# Mutations in a nanobody designed against an Entamoeba rhodanese domain-containing protein

The target was a rhodanese domain-containing protein from Entamoeba.

Target sequence: MDIEVDYINDEQLIQLMKDEKIKLQIFDVRSSDVGTCVIHGAINYRVTELMKKIPQILEKYHNYNYIVVHCMRSQQRGPKCARALKEAFITSKYFSTSNVSIVILAGGFSNFFNKHFQEEDLFDSIE

Starting nanobody, numbered sequentially along the chain: QVQLQESGGGLVQAGGSLRLSCTTSGRTSDIYAVSWFRQAPGEEREFVGAILAKSGTAYYADSVKGRFTISRDNAKNTFYLQMNSLKTEDTAVYYCAAKVYLLIGGLPVYQIYWGQGTQVTVSS

Predicted structure:
């Protein structure tokens, strides 16, 4: 039975990024296709690394408002990781006492970059 | 916006069975999941299990797997915890909690509502 994970779009993500009252963590699960930058504040974990880190991610971020997961287009790797993380959250000791929303960035890095590349503050360089 | 009331607790001998009810009211259509917890004197509240309202999929703590079952009766807005093969270490106050899903400004938001608890005592 598949766990449903909500999507948010690029404009909604920017709204969350700019709201100082919102605790937000972004996970970028690109691998060989990660280029020179990530969305500001994102942690880049390949799929296999994110899967191994799920317990630590839940321990650290269960009290955040949002955990956002994406890959290049958010069609396979991103949704796979987000569903695994949400399933682990639902079965964890944190689920019934913490209200973090685990969501997918619709369109992934590609859509976000193509629309917003001129806003340099929205990106962190990785080289 | 959601109220929960547990019932069905009581005294039962080890090896016996008991069914708890969690009756929900208010905006019950917004319930995403219902969880059961328990708390023994001097201990922290312990997760027992949860059920997703839409799919009916249930998840359990290892300590109760195979002995406890969570179910739902949509017509009565009630969730059940069927407890079989009870042990003295199952003695606790049992709580249900509802996680509610809302869209606020198009963004997903979760909220949690708790019941008041019902005592289960398992004697040897």
């Amino acid at each position: 039975m598949d766990i449903e994970v909500d999507y948010i779009n690029d404009e909604q993500l920017i709204q969350l990024m700019k709201d100082e009252k919102i605790k937000l963590q972004i996970f970028d699960v690109r691998s060989s296709d990660v280029g020179t930058c990530v969305i500001h504040g994102a942690i880049n974990y390949r799929v296999t690394e994110l899967m191994k880190k799920i317990p630590q991610i839940l321990e650290k971020y269960h009290n955040y408002n949002y955990i956002v997961v994406h890959c290049m287009r958010s069609q396979q790797r991103g949704p796979k990781c987000a569903r695994a993380l949400k399933e682990a959250f639902i079965t964890s000791k944190y689920f019934s006492t913490s209200n973090v929303s685990i969501v997918i960035l619709a369109g992934g890095f590609s859509n976000f970059f193509n629309k917003h590349f001129q806003e340099e503050d929205l990106f962190d360089s990785i080289e | 916006q959601v109220q929960l009331q547990e019932s069905g607790g009581g005294l039962v001998q080890a090896g016996g069975s008991l069914r708890l009810s969690c009756t929900t009211s208010g905006r019950t259509s917004d319930i995403y999941a219902v969880s059961w917890f328990r708390q023994a004197p001097g201990e922290e509240r312990e997760f027992v299990g949860a059920i997703l309202a839409k799919s009916g999929t249930a998840y359990y703590a290892d300590s109760v797997k195979g002995r406890f079952t969570i179910s739902r009766d949509n017509a009565k807005n009630t969730f059940y915890l069927q407890m079989n093969s009870l042990k003295t270490e199952d003695t606790a106050v049992y709580y249900c909690a509802a996680k509610v899903y809302l869209l606020i400004g198009g963004l997903p938001v979760y909220q949690i509502y708790w019941g008041q608890g019902t005592q289960v005592t398992v004697s040897s």

All structures and binding outcomes were computed rather than measured.

(1) Binding to the target under Y59F, L107F, Y110I and I112V was predicted to be greatly impaired. In CDR3, I110 lacked the tyrosine's hydrogen bond to target K86, and the shorter V112 kept target S96 but lost T97 and N99. Both phenylalanines found additional packing, but binder K99 lost its hydrogen bonds to the target backbone. Lost polar contacts may have outweighed the gains, though no mutation was isolated. The starting nanobody remained the working design.

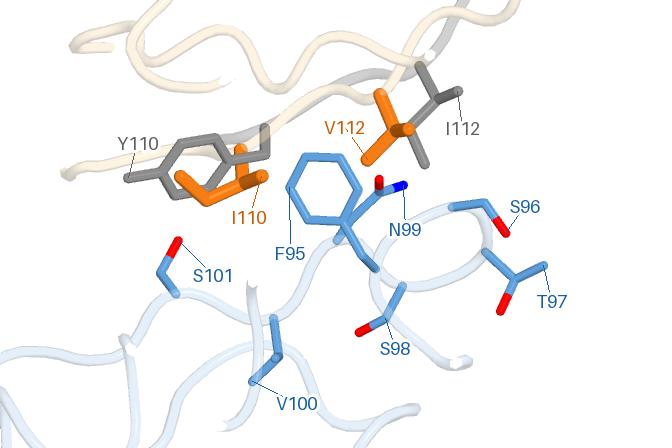
Y110I and I112V beside target residues F95 to S101, with old side chains gray, new ones orange and the target blue. The close-ups each come from a single predicted structure, whose polar contacts are dashed; the text follows the consensus of the predictions, so the two can differ.

(2) This design combined L52W, S55I, Y59T and K99F, and in the model it appeared to impair binding severely. Previously, L52 and Y59 in CDR2 had rested against target I90, while K99 in CDR3 hydrogen-bonded to the backbone of target F95 and S98. The variant could not be placed reliably and was discarded. Phenylalanine cannot replace those hydrogen bonds, one possible cause among several.

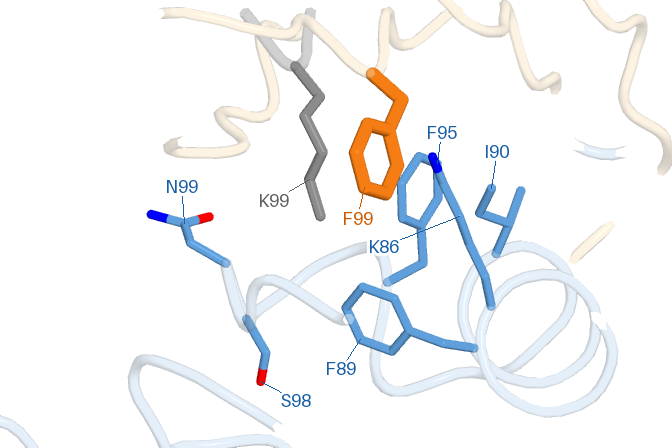
K99F with target I90, F95, S98 and N99.

(3) Model output for K99D alone indicated much weaker binding, and no dependable binding geometry emerged. Lysine had laid its long chain against target F95 while bonding to the backbone of F95 and S98. Aspartate is short, negative and unable to donate to backbone carbonyls, so the loss of this anchor was the likely explanation. K99 was retained.

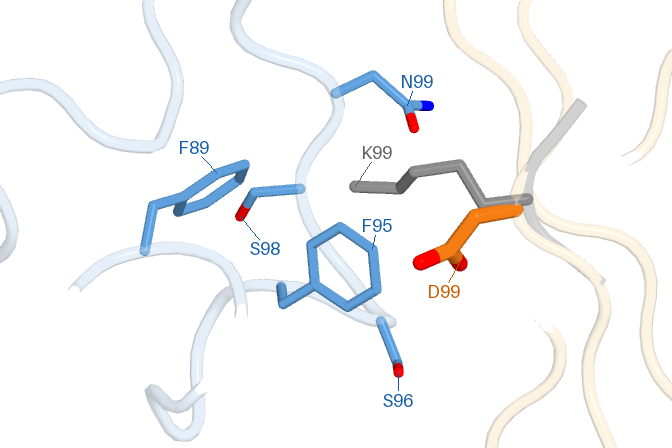
K99D, laid onto the earlier design's pose, near target F95, S96 and S98.

(4) With L52F and Y110K engineered into the binder, the target was expected to find it a far looser partner. The position of the variant was uncertain, leaving no new contacts to interpret. Y110 had hydrogen-bonded to target K86 and lain against N99 and S101. A lysine there might repel K86, although the added bulk at binder position 52 could also have contributed. Neither mutation was kept.

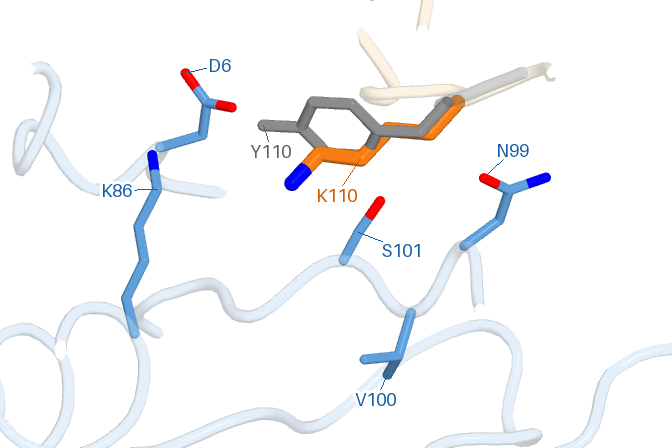
Y110K with target D6, K86, N99 and S101.

(5) Under the S35Q and Q111H variant, interaction with the target was predicted to be disfavoured. S35 in CDR1 had hydrogen-bonded to target S96; glutamine bonded to that residue's backbone and pressed against F95 and S96. Binder position 111 only grazed target N99 in either form. The contacts did not explain the decline, and the pair was dropped.

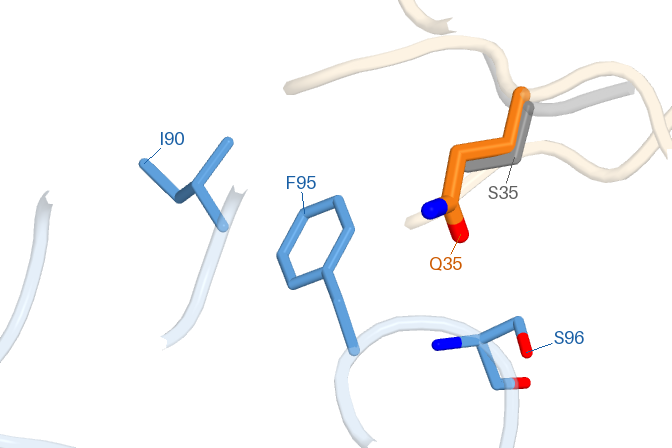
S35Q with target I90, F95 and S96.

(6) In the calculation, V34M appeared to boost binding. Neither valine nor methionine at this CDR1 position made a consistent contact with the target, so the benefit was presumably indirect. This side chain usually points into the nanobody core, where methionine might adjust the support for neighbouring A33 and S35. The V34M variant became the working design.

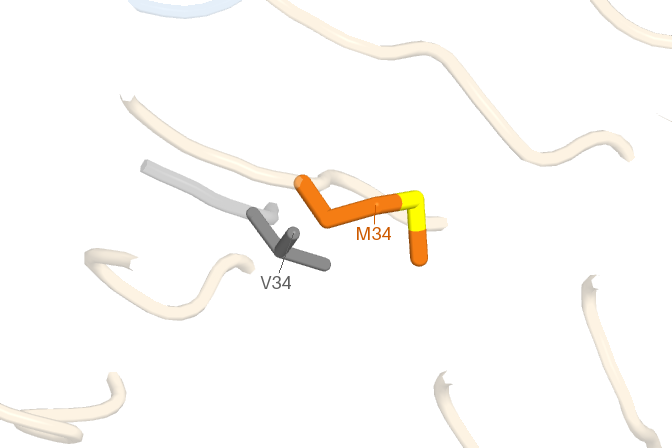
V34M, with no target residue close enough to be drawn.

(7) Computed binding under K99S and Y101W was sharply reduced, and the complex had no trustworthy arrangement. Serine was probably too short to reach the target backbone as K99 had, while tryptophan removed the hydroxyl of Y101, a CDR3 residue that had hydrogen-bonded to target D6. The effects could not be separated, but the result matched the earlier K99 replacements. The working design was unchanged.

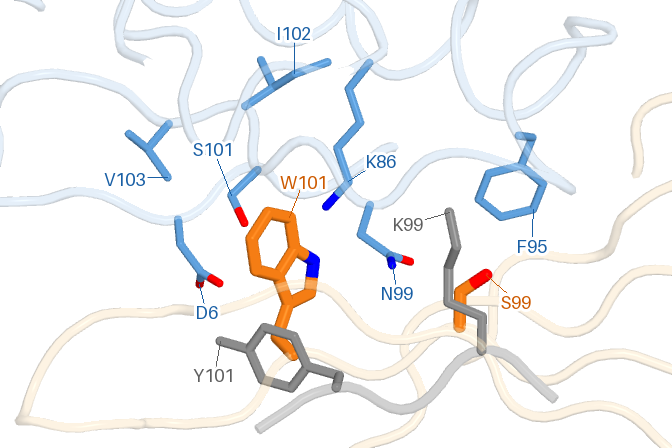
Y101W and K99S with target D6, F95 and N99.

(8) The mutation modelled here was K54S, and it appeared to leave binding about the same. K54 in CDR2 had formed a salt bridge with target E4, whereas serine made no lasting contact. The bridge therefore seemed to contribute little, as is common when ion pairs compete with water. The mutation was not carried forward from this design.

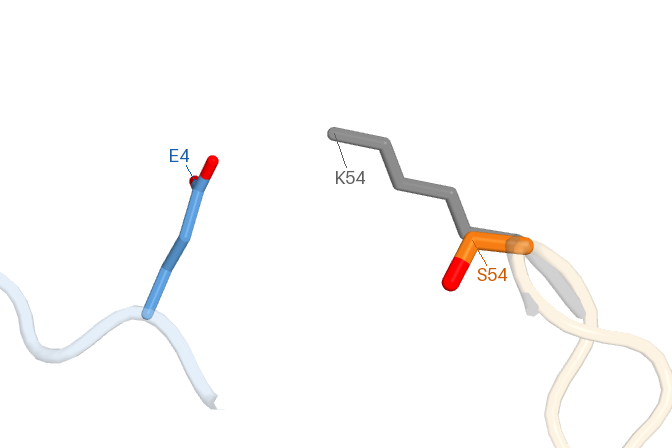
K54S with target E4.

(9) For T57I, Y101R, L107R and Q111E, the model returned greatly impaired binding. R101 formed a salt bridge with target D6 and I57 settled against target M1, while position 111 remained marginal. In CDR3, L107 had contacted target Q12 and L16; arginine contacted L16 and Y66 instead. Placing a charge against that largely nonpolar patch may have been costly, but this was not tested alone. The set was rejected.

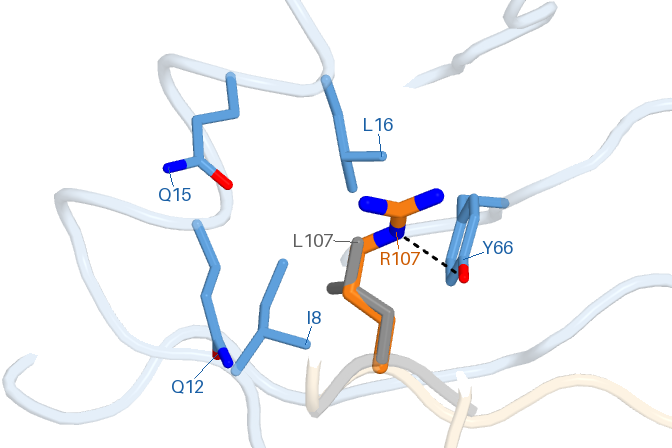
L107R with target Q12, L16 and Y66.

(10) Once Y32D and Y101R were introduced, the binder was predicted to be a tighter partner for the target. In CDR1, D32 exchanged the tyrosine's packing against target F95 for a salt bridge with K86. R101 replaced a hydrogen bond to target D6 with another salt bridge. Matching both target charges plausibly explained the gain, although neither mutation could be credited separately. The result also suggested that Y101R had not been the main liability in design 9. Both joined V34M in the working design.

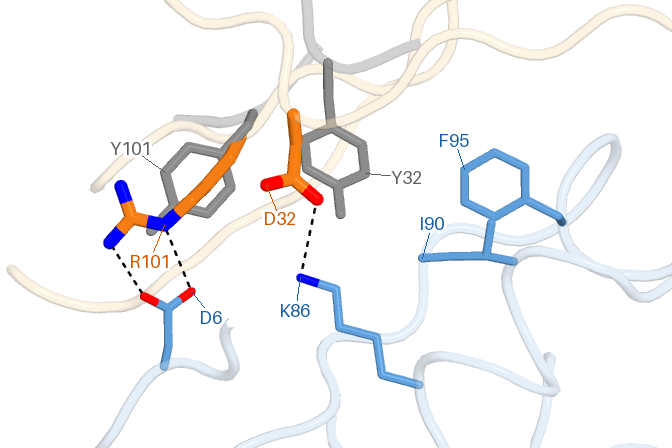
Y32D and Y101R with target D6, K86, I90 and F95.

(11) Under V109S, the modelled interaction was disfavoured. This CDR3 valine had only brushed target Y66 and S101, and serine kept a faint contact with S101 alone. However, the adjacent binder residue P108 lost its packing against target Y66. The branched valine may have held the loop in a shape that seated the proline, and it was retained.

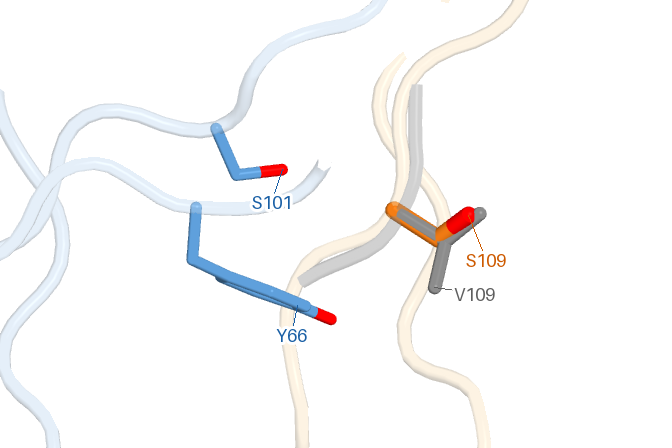
V109S with target Y66 and S101.

(12) According to the prediction, L52A, K54S, T57Y and Y59N together strengthened binding. All lay in CDR2. A52 largely withdrew from target I3, and S54 traded the E4 salt bridge for a backbone-to-backbone hydrogen bond with target M1. Y57 gave up the threonine's bond to target D2 and covered E87 and T91, where Y59 had lain in the working design, while N59 hydrogen-bonded to the T91 backbone. Moving the aromatic ring and shrinking its neighbours may have let the loop fit the target helix better. All four mutations entered the working design.

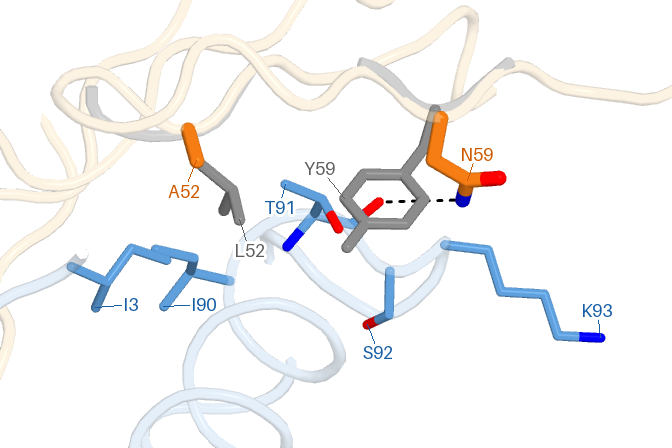
Y59N and L52A, with the old binder laid onto the new pose, near target I3, I90 and T91.

(13) Binding under S54N, S55G, N59H and A98G was computed to be much poorer. N54 lost the backbone bond to target M1, G55 lost the serine's packing against I3 and hydrogen bond to E87, and H59 still touched T91 but no longer bonded to its backbone. Binder position 98 stayed at the edge of target F95. The missing CDR2 hydrogen bonds offered a likely explanation, perhaps compounded by the flexibility of the glycines. None of the mutations was adopted.

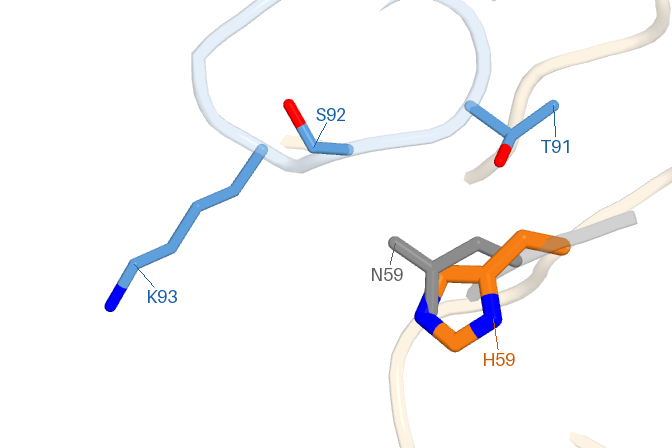
N59H with target T91, S92 and K93.

(14) S35M was modelled alone and appeared to weaken binding substantially. Methionine lay against target F95, as serine had. Although some contacts formed elsewhere, binder A33, F37 and F47 lost their packing against target I90, F95 and S92, respectively. Together with design 5, this suggested that a longer side chain at position 35, polar or not, crowded the interface. Serine was kept.

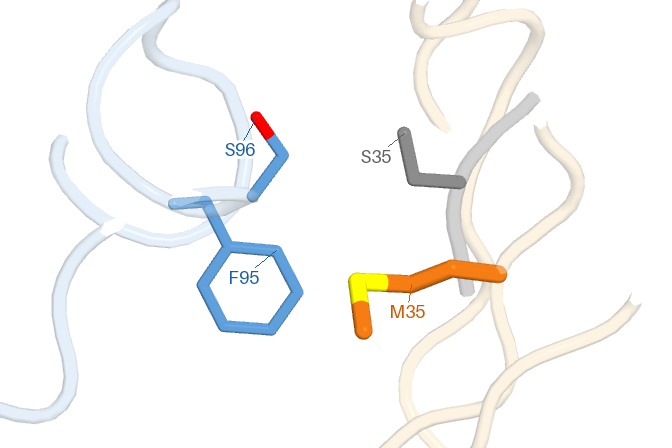
S35M with target F95 and S96.

(15) Model output for A50Y and S55M showed strongly impaired binding. In CDR2, A50 had fitted against target T91 and F95, whereas tyrosine reached toward I3 and I90. M55 contacted target M1 and E4, abandoning the serine's hydrogen bond to E87. Binder Y57 and N59 gained bonds to E87, but A33 lost target I90 and F95. The larger side chains may have shifted the binder from its close fit, and the working design stood.

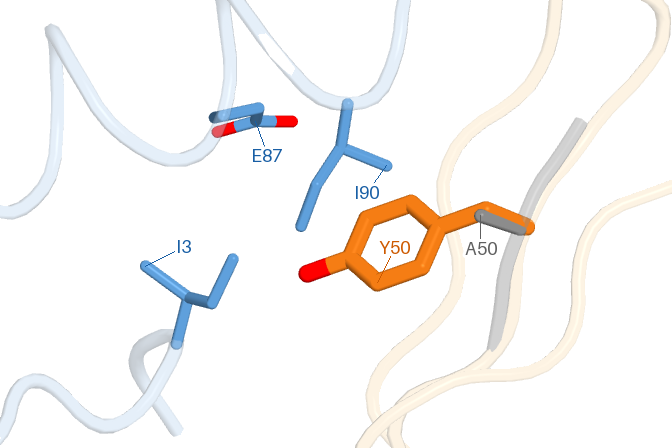
A50Y, with the old binder laid onto the new pose, near target I3, E87 and I90.

Design 12 was the best overall and was predicted to bind far better than the starting nanobody, with a confidently modelled interface. It carried Y32D, V34M, L52A, K54S, T57Y, Y59N and Y101R.

Final sequence: QVQLQESGGGLVQAGGSLRLSCTTSGRTSDIDAMSWFRQAPGEEREFVGAIAASSGYANYADSVKGRFTISRDNAKNTFYLQMNSLKTEDTAVYYCAAKVRLLIGGLPVYQIYWGQGTQVTVSS

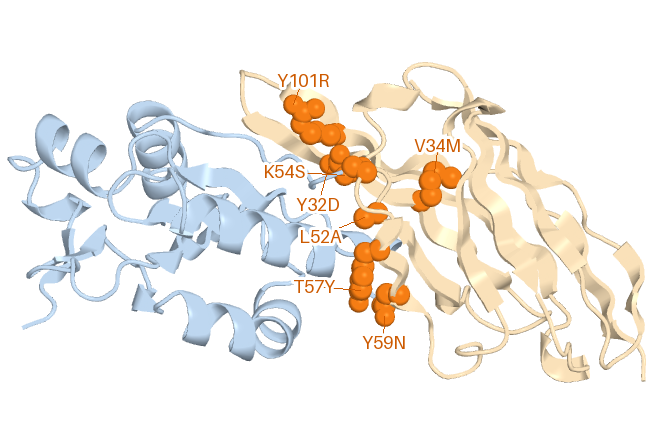
The final complex, with the target pale blue, the binder pale orange and side chains that differ from the start as orange spheres.

The predictions favoured a binder that enclosed target F95 with small side chains at 33, 35 and 50, framework phenylalanines at 37 and 47, and a lysine at 99 bonding to the target backbone. They also favoured complementary charges, with an acid at 32 facing target K86 and an arginine at 101 facing target D6. In CDR2, the preferred combination had small residues at 52 and 54, an aromatic ring at 57, and hydrogen-bonding side chains at 55 and 59 for target E87 and T91. In CDR3, L107 met target Q12, P108 met Y66, and Y110 met I90 and N99, while binder M34 and V109 seemed to help indirectly. The models disfavoured replacing K99, enlarging position 35 and placing serine at 109. On the weaker evidence of combined mutations, they also argued against bulk at 50, positive charge at 107 or 110, and removal of the CDR2 hydrogen bonds to target M1, E87 and T91.